Client: My target is a DUF2188 domain-containing protein from Arthrobacter, possibly just one domain of it: MAQTNVETFYEDMLWKTRREGSAQSIVVSTKRSEALKAGRLCAVRDCVDHVIRDMDGRFLYQNSYRDLPETY

My starting binder is a nanobody, numbered sequentially along its chain: QVQLVESGGGSVQAGGSLRLSCAASGKTSSIKIYGWFRQAPGKEREGVAALETRSGSTYYADSVKGRFTVSLDNAKNTVYLQMNSLKPEDTALYYCAALVRTYDSSGYERKNKYWGQGTQVTVSA

Predicted structure:
């Protein structure tokens, strides 16, 4: 199944992880690290990108798991 | 437009309890979310607990779930953080925050965040 990317973002003093374009969040947490961990696990499982946004909603960076090197 | 004053910090042995208070004043009816944050020396500030004022929904960092409880007394405009089973790693400066939602003259939503001064919590082994 082709899957959309996962994003981690900040909204209303909470860190959230969702599929890009989804209205529903997979994880909602007070800590960035917890939302990031959930996003990484989902993106690795589904072989998609994990997009990280800053506290202003702007793109910060992403990690791709679509084509992982064999050394891991 | 909103002022926040924390109190209740102090020193306690591991396993002990403390209750933090955050008294809000000003346009408190516009507060959408109260948050508790903490920052230990050499670490980044992290969110600990949050409470949405309309729904009453609460959120906690995994490290404090089951030990900390956030609550709100609307009559006193005071949010509390009850901290039980304290651990040395809970040592930090604790901050109260409030997210205020307003609407400008064109009807667009605006959100402003306000912070308290912080209150120190020290948990000795």
């Amino acid at each position: 199944m082709a899957q959309t990317n996962v994003e981690t973002f900040y909204e209303d003093m909470l860190w959230k992880t969702r599929r890009e374009g989804s209205a529903q969040s997979i994880v909602v947490s007070t800590k960035r690290s917890e939302a990031l961990k959930a996003g990484r696990l989902c993106a690795v499982r589904d072989c998609v990108d994990h997009v990280i946004r800053d506290m202003d909603g702007r793109f910060l960076y992403q990690n791709s798991y679509r084509d992982l090197p064999e050394t891991y | 437009q909103v002022q926040l004053v924390e109190s209740g910090g102090g020193s306690v042995q591991a396993g002990g309890s403390l209750r933090l208070s955050c008294a809000a004043s000003g346009k408190t009816s516009s507060i959408k979310i109260y948050g508790w944050f903490r920052q230990a020396p050499g670490k980044e500030r992290e969110g600990v607990a949050a409470l949405e004022t309309r729904s009453g929904s609460t959120y906690y960092a995994d490290s404090v779930k089951g030990r900390f409880t956030v609550s709100l007394d609307n009559a006193k405009n005071t949010v509390y953080l009850q901290m039980n089973s304290l651990k040395p790693e809970d040592t930090a400066l604790y901050y109260c925050a409030a997210l205020v939602r307003t609407y400008d003259s064109s009807g667009y939503e605006r959100k402003n965040k306000y912070w308290g001064q912080g209150t120190q919590v020290t948990v000795s082994a």

Where does it sit?

Consultant: The site spans the target's strand residues Y10, E11, L14, K16 and V28, loop residues D12, M13, T30 and K31, and helix residue E34. Every structure and effect here is predicted, with no binding measurements behind it.

Client: Would A98Y likely compromise the binder's hold on the target?

Consultant: Unlikely; the predicted hold stays about the same. In CDR3, A98 has no steady target contact, and tyrosine only grazes target M13. The starting sequence remains the working design.

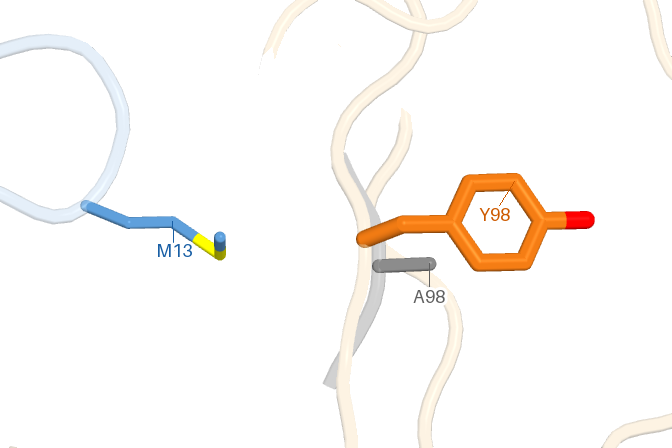
A98Y beside target M13, with the old side chain gray, the new one orange and target residues blue. Throughout, dashed lines are the polar contacts of just the one model drawn; the discussion ignores those that don't recur across predictions.

Client: Is L99A/K113E a stronger binder than the working design, or a weaker one?

Consultant: Neither; it is predicted to bind equivalently, so it is not kept. Both CDR3 replacements preserve their contacts: 99 with target D12 and M13, and 113 with M13 and, by hydrogen bond, Y10. Binder I33 gains target L14 while binder K111 loses its salt bridge to D12, changes that may cancel.

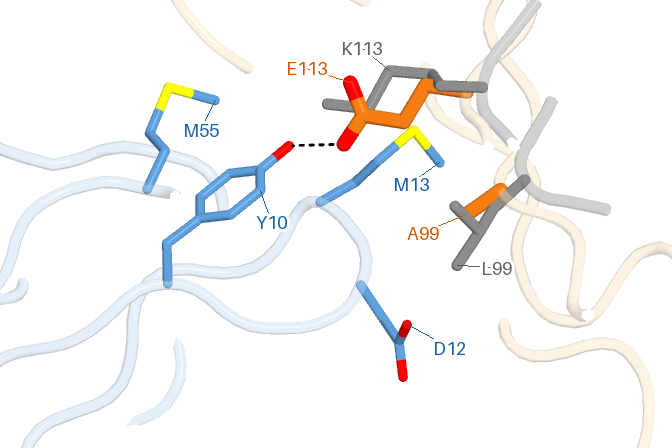
L99A/K113E with target Y10, D12, M13 and M55.

Client: Does L99S/K111S improve binding?

Consultant: No, it is a predicted regression, with no reliable pose. The serines replace a leucine lying against target D12 and M13 and a lysine paired with D12. Losing hydrophobic surface and charge together may be too much.

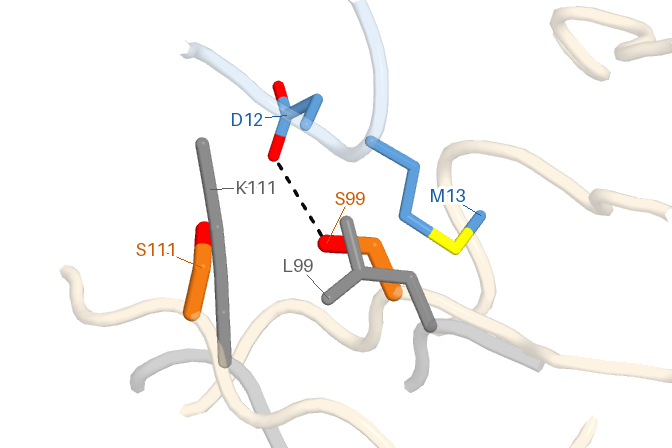
L99S/K111S with target D12 and M13.

Client: Would you expect Y34L/A97T to destabilise the complex?

Consultant: Yes, it is likely destabilised, and its pose is uncertain. Binder Y34 in CDR1 and A97 in CDR3 only brush target M13, so their contacts do not explain the loss.

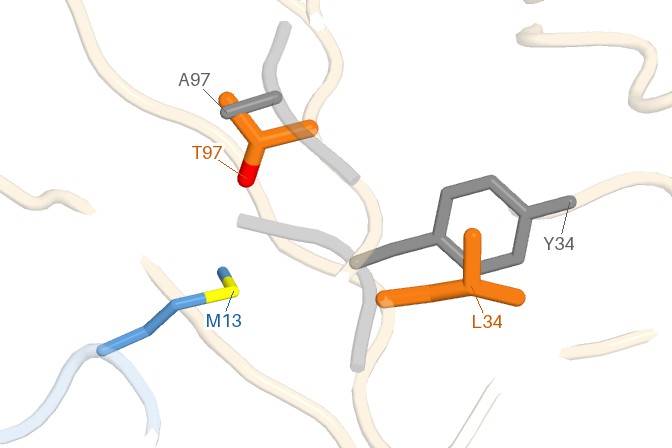
Y34L/A97T near target M13.

Client: If I introduce K32M/G35I, what happens to binding?

Consultant: Predicted binding increases, and this becomes the working design. In CDR1, M32 gives up the lysine's salt bridge and hardly reaches target D12. However, I35 rests against target M13, which glycine only skimmed, and framework W115 joins it. Binder I33 loses M13, and binder A61 its backbone hydrogen bond to target T30. Enclosing the hydrophobic methionine plausibly outweighs these losses, though neither mutation is tested alone.

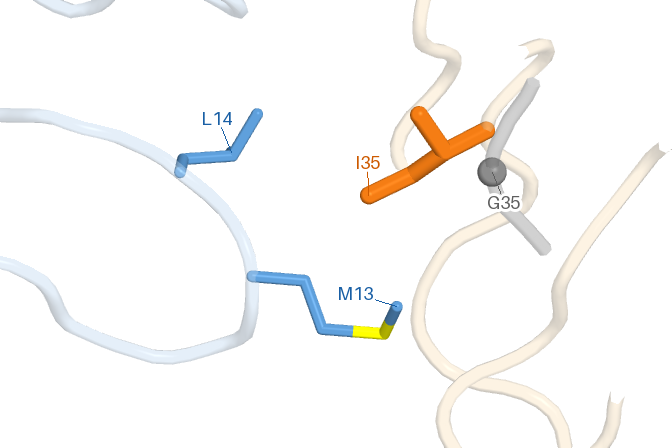
G35I with target M13 and L14.

Client: Is L99A alone better, worse or the same as that working design?

Consultant: Worse, by prediction, so it is dropped. Alanine still meets target D12 and M13. Binder A97 gains M13 and binder R101 gains a salt bridge to target E11, but binder I33 moves from D12 to L14 and K111 loses its bridge to D12. The trade appears unfavorable here.

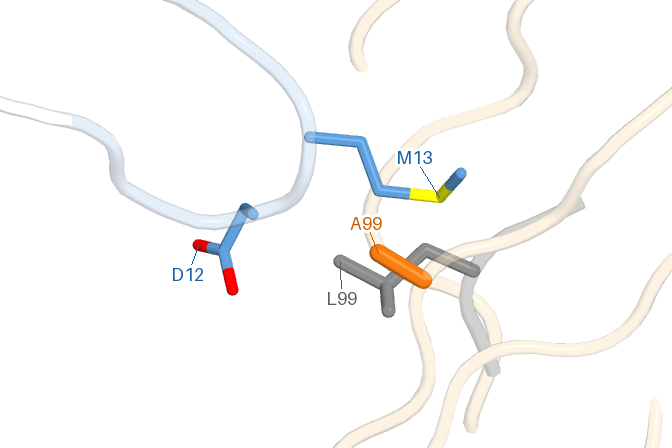
L99A with target D12 and M13.

Client: Would Y59N/A97R likely weaken the hold?

Consultant: Yes, the predicted hold is far weaker, with no dependable pose. Asparagine removes a CDR2 ring covering target L14 and V28, while arginine puts bulk and charge near target M13. Either could be responsible.

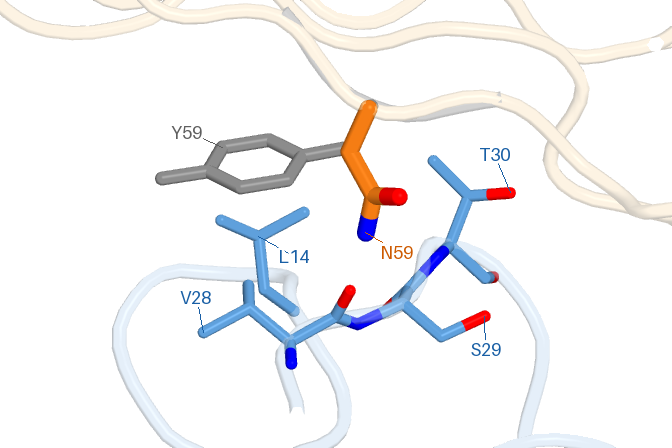
Y59N laid onto the earlier pose, with target L14, V28, S29 and T30.

Client: Which describes I33V/L99A, a stronger binder or a weaker one?

Consultant: A stronger one in the predictions, and the new working design. V33 touches both target D12 and L14, where isoleucine touched only D12, and binder I35 reaches target T30. As with L99A alone, A99 keeps its contacts, A97 gains M13, R101 pairs with E11 and K111 loses its bridge. Since L99A alone fares worse, I33V makes the difference in this pairing, perhaps because the shorter branch lets the target's loop settle in.

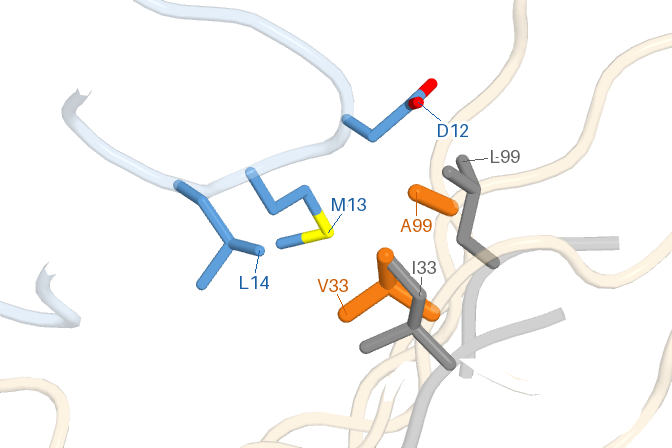
I33V/L99A with target D12, M13 and L14.

Client: Is A97P/R101E an improvement?

Consultant: No, it is a large predicted regression, without a trustworthy pose. In CDR3, R101 bridges to target E11 and D12, which would probably repel glutamate. Proline could also distort the backbone where A97 meets target M13.

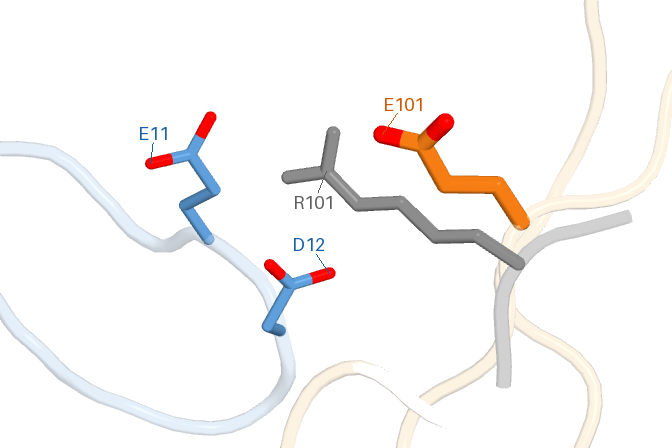
R101E with target E11 and D12.

Client: Should Y59F/A98E destabilise the complex?

Consultant: Yes, it is likely destabilised. Phenylalanine still covers target L14 and V28, and E98 is as marginal to M13 as alanine. Binder M32 and E52 even gain contact with D12 and L14 respectively, so the contacts leave this loss unexplained.

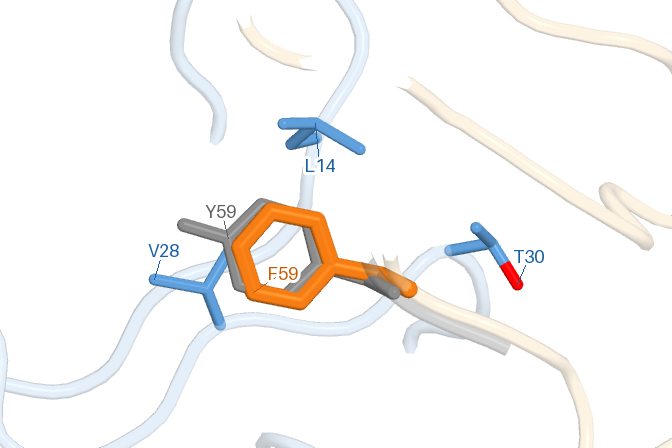
Y59F with target L14, V28 and T30.

Client: What happens to binding with R101K?

Consultant: Predicted binding decreases. Lysine keeps the charge but loses the bridges to target E11 and D12, only grazing the latter. Arginine's longer reach and broad guanidinium group seem to matter for spanning these acids.

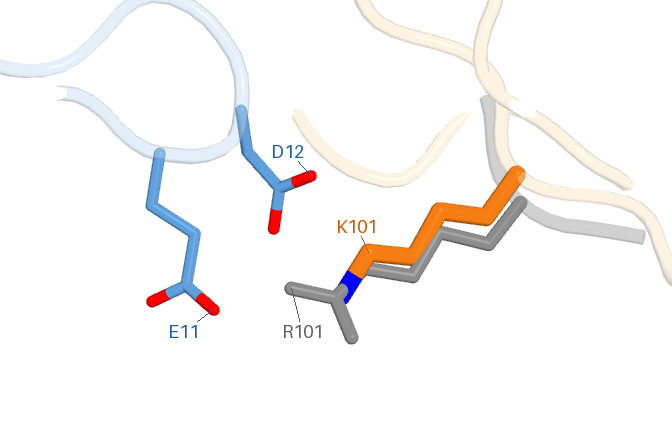
R101K with target E11 and D12.

Client: Is V33D/Y59L better, worse or the same?

Consultant: Far worse in the predictions, with no convincing pose. Aspartate brings negative charge to a position touching acidic target D12 and hydrophobic L14. Leucine stays hydrophobic but lacks the flat ring that covers L14 and V28. Their effects cannot be separated.

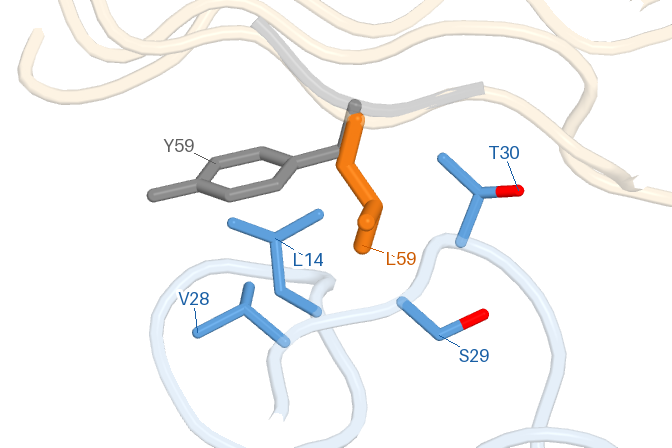
Y59L laid onto the earlier pose, with target L14, V28, S29 and T30.

Client: Would K113E alone likely compromise the hold?

Consultant: Unlikely; the hold probably tightens, and this becomes the working design. K113 in this background only lies against target M13. Glutamate keeps that contact and accepts a hydrogen bond from target Y10, while binder M32 settles against D12. Earlier, with L99A, this mutation brings no predicted gain, perhaps because the starting lysine already bonds to Y10.

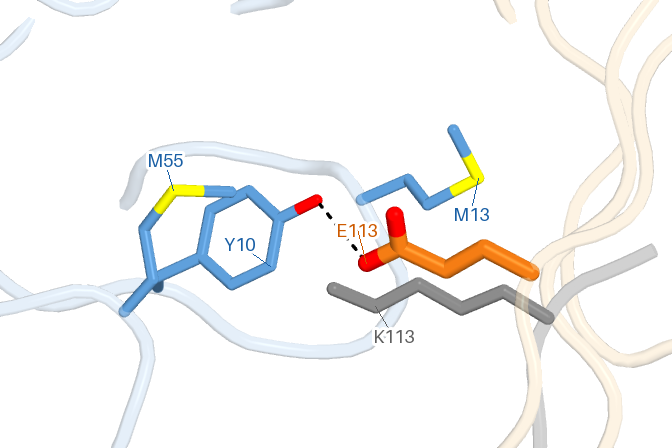
K113E with target Y10, M13 and M55.

Client: Does A99K make a stronger binder or a weaker one?

Consultant: A much weaker one, as modelled. Lysine still touches target D12 and M13, and binder K111 regains its bridge to D12. But binder V33 loses D12 and L14, and I35 loses T30, suggesting that the long, charged side chain pushes the target away from CDR1.

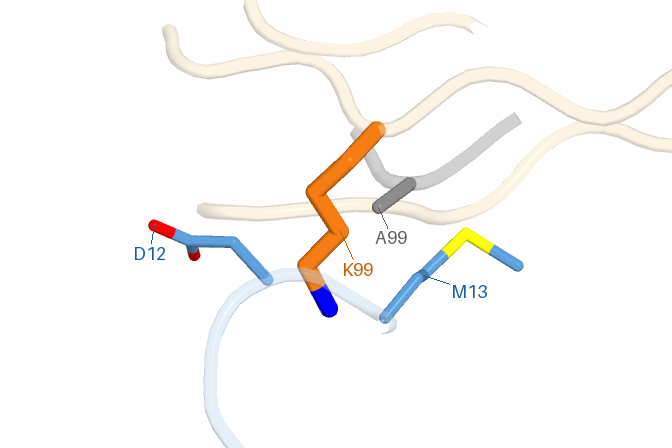
A99K with target D12 and M13.

Client: Does V33F/R101Q represent an improvement?

Consultant: No, it is a severe predicted regression, and the pose is unresolved. Phenylalanine may crowd valine's space by target D12 and L14, while neutral glutamine cannot form arginine's salt bridges to E11 and D12.

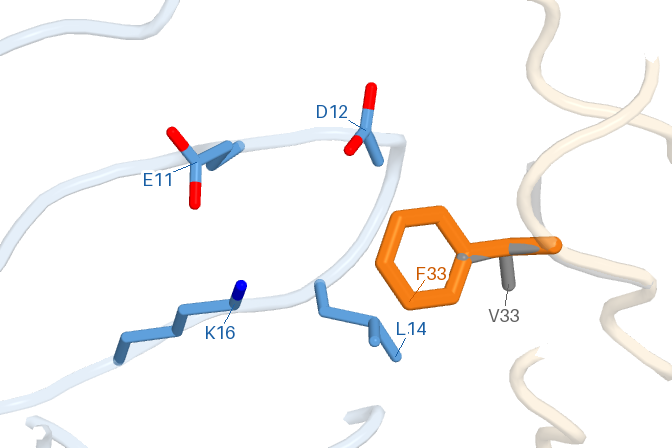
V33F laid onto the earlier pose, with target E11, D12, L14 and K16.

Client: Would you expect A50F to make the complex less stable?

Consultant: Yes, stability likely falls. In CDR2, alanine only skims target L14 and T30, whereas the ring presses on L14, V28, S29 and T30. Yet the framework loses its grip: F37 leaves target M13, E46 its salt bridge to K31, and G47 its backbone hydrogen bond to T30. Binder E52 also nears like-charged target E11. The ring seems to gain contact by displacing better interactions.

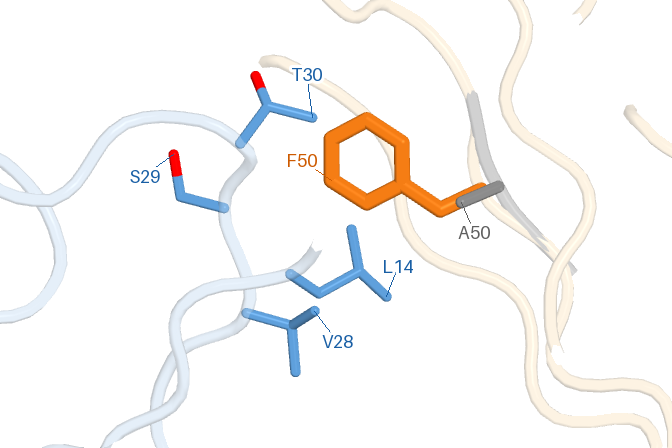
A50F with target L14, V28, S29 and T30, the old binder laid onto the new pose.

Client: Suppose I introduce A99D. What happens?

Consultant: Predicted binding drops sharply, and no reliable pose emerges. Alanine sits against target D12 and M13, so aspartate would probably face both a like charge and a hydrophobic neighbor.

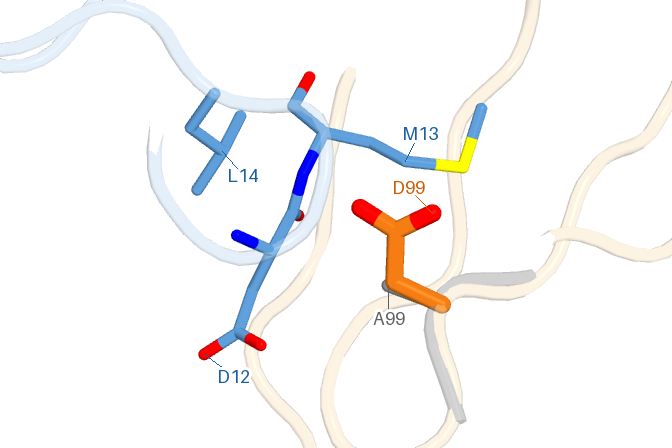
A99D laid onto the earlier pose, with target D12, M13 and L14.

Client: Is Y59G/A98L better, worse or the same?

Consultant: It is predicted to be much worse. Glycine loses target L14 and scarcely reaches V28, while L98 remains marginal to M13. The pose shifts: binder I35 and A50 move onto L14, F37 swaps M13 for T30, and the E46 and G47 links break. The missing ring is a plausible cause, though it is not isolated.

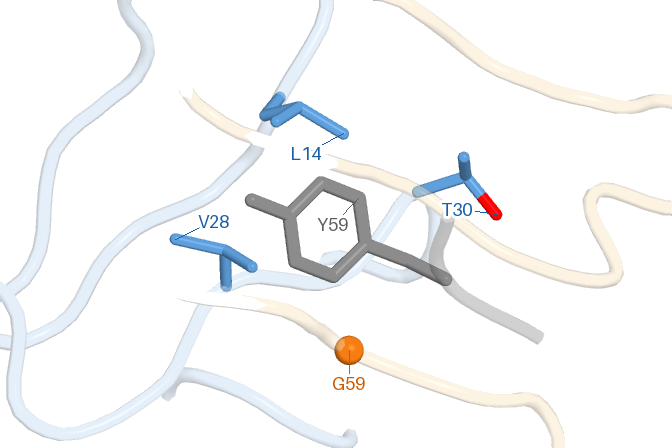
Y59G with target L14, V28 and T30.

Client: Would Y59V/R101Y likely compromise the hold?

Consultant: Yes, probably severely, and the pose is uncertain. Valine offers less surface to target L14 and V28, and tyrosine lacks the charge that pairs with E11 and D12.

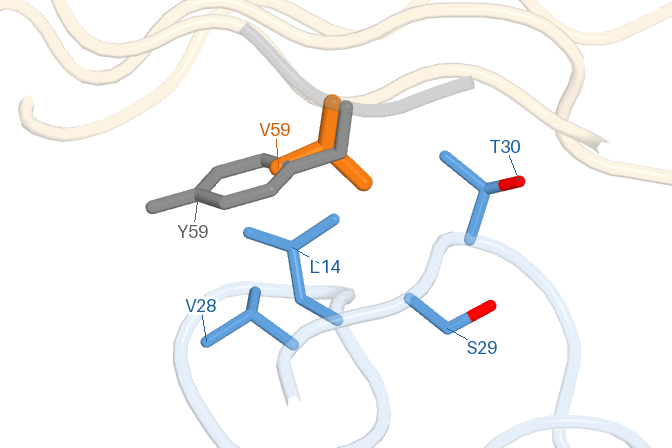
Y59V laid onto the earlier pose, with target L14, V28, S29 and T30.

Client: Which design is best overall?

Consultant: K32M/I33V/G35I/L99A/K113E is predicted to bind far better than the start, with a moderately confident interface. Its sequence is: QVQLVESGGGSVQAGGSLRLSCAASGKTSSIMVYIWFRQAPGKEREGVAALETRSGSTYYADSVKGRFTVSLDNAKNTVYLQMNSLKPEDTALYYCAAAVRTYDSSGYERKNEYWGQGTQVTVSA

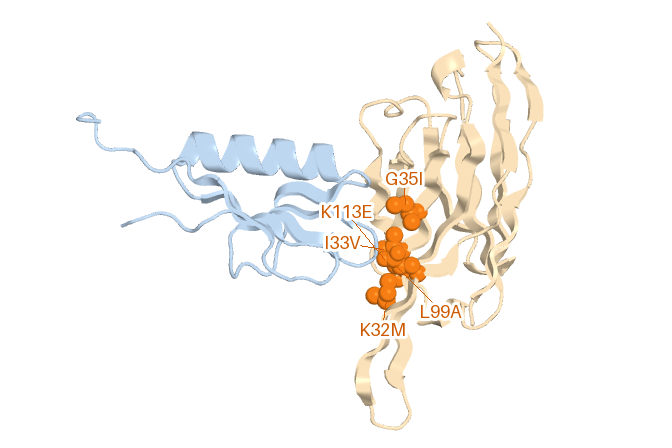
The final complex, with the target pale blue, the binder pale orange and side chains that differ from the start as orange spheres.

Client: What does this target want from a binder?

Consultant: The predictions favor a close, largely hydrophobic enclosure for target M13, formed by binder I35, F37, A97, A99 and W115, with E113 also hydrogen bonding to target Y10. Around target D12 they favor M32 and the compact pairing of V33 with A99, plus arginine at 101 to span E11 and D12. Y59 appears to suit target L14 and V28, although every replacement comes with a second mutation. The binder's E52 pairs with target K16, while framework E46, G47, A61 and D62 meet target T30, K31 and E34.

The predictions argue against charge at 99, bulk at 50 and even lysine at 101, and less directly against acidic or bulky residues at 33. Extra contact does not appear to help when it displaces the CDR1 or framework interactions.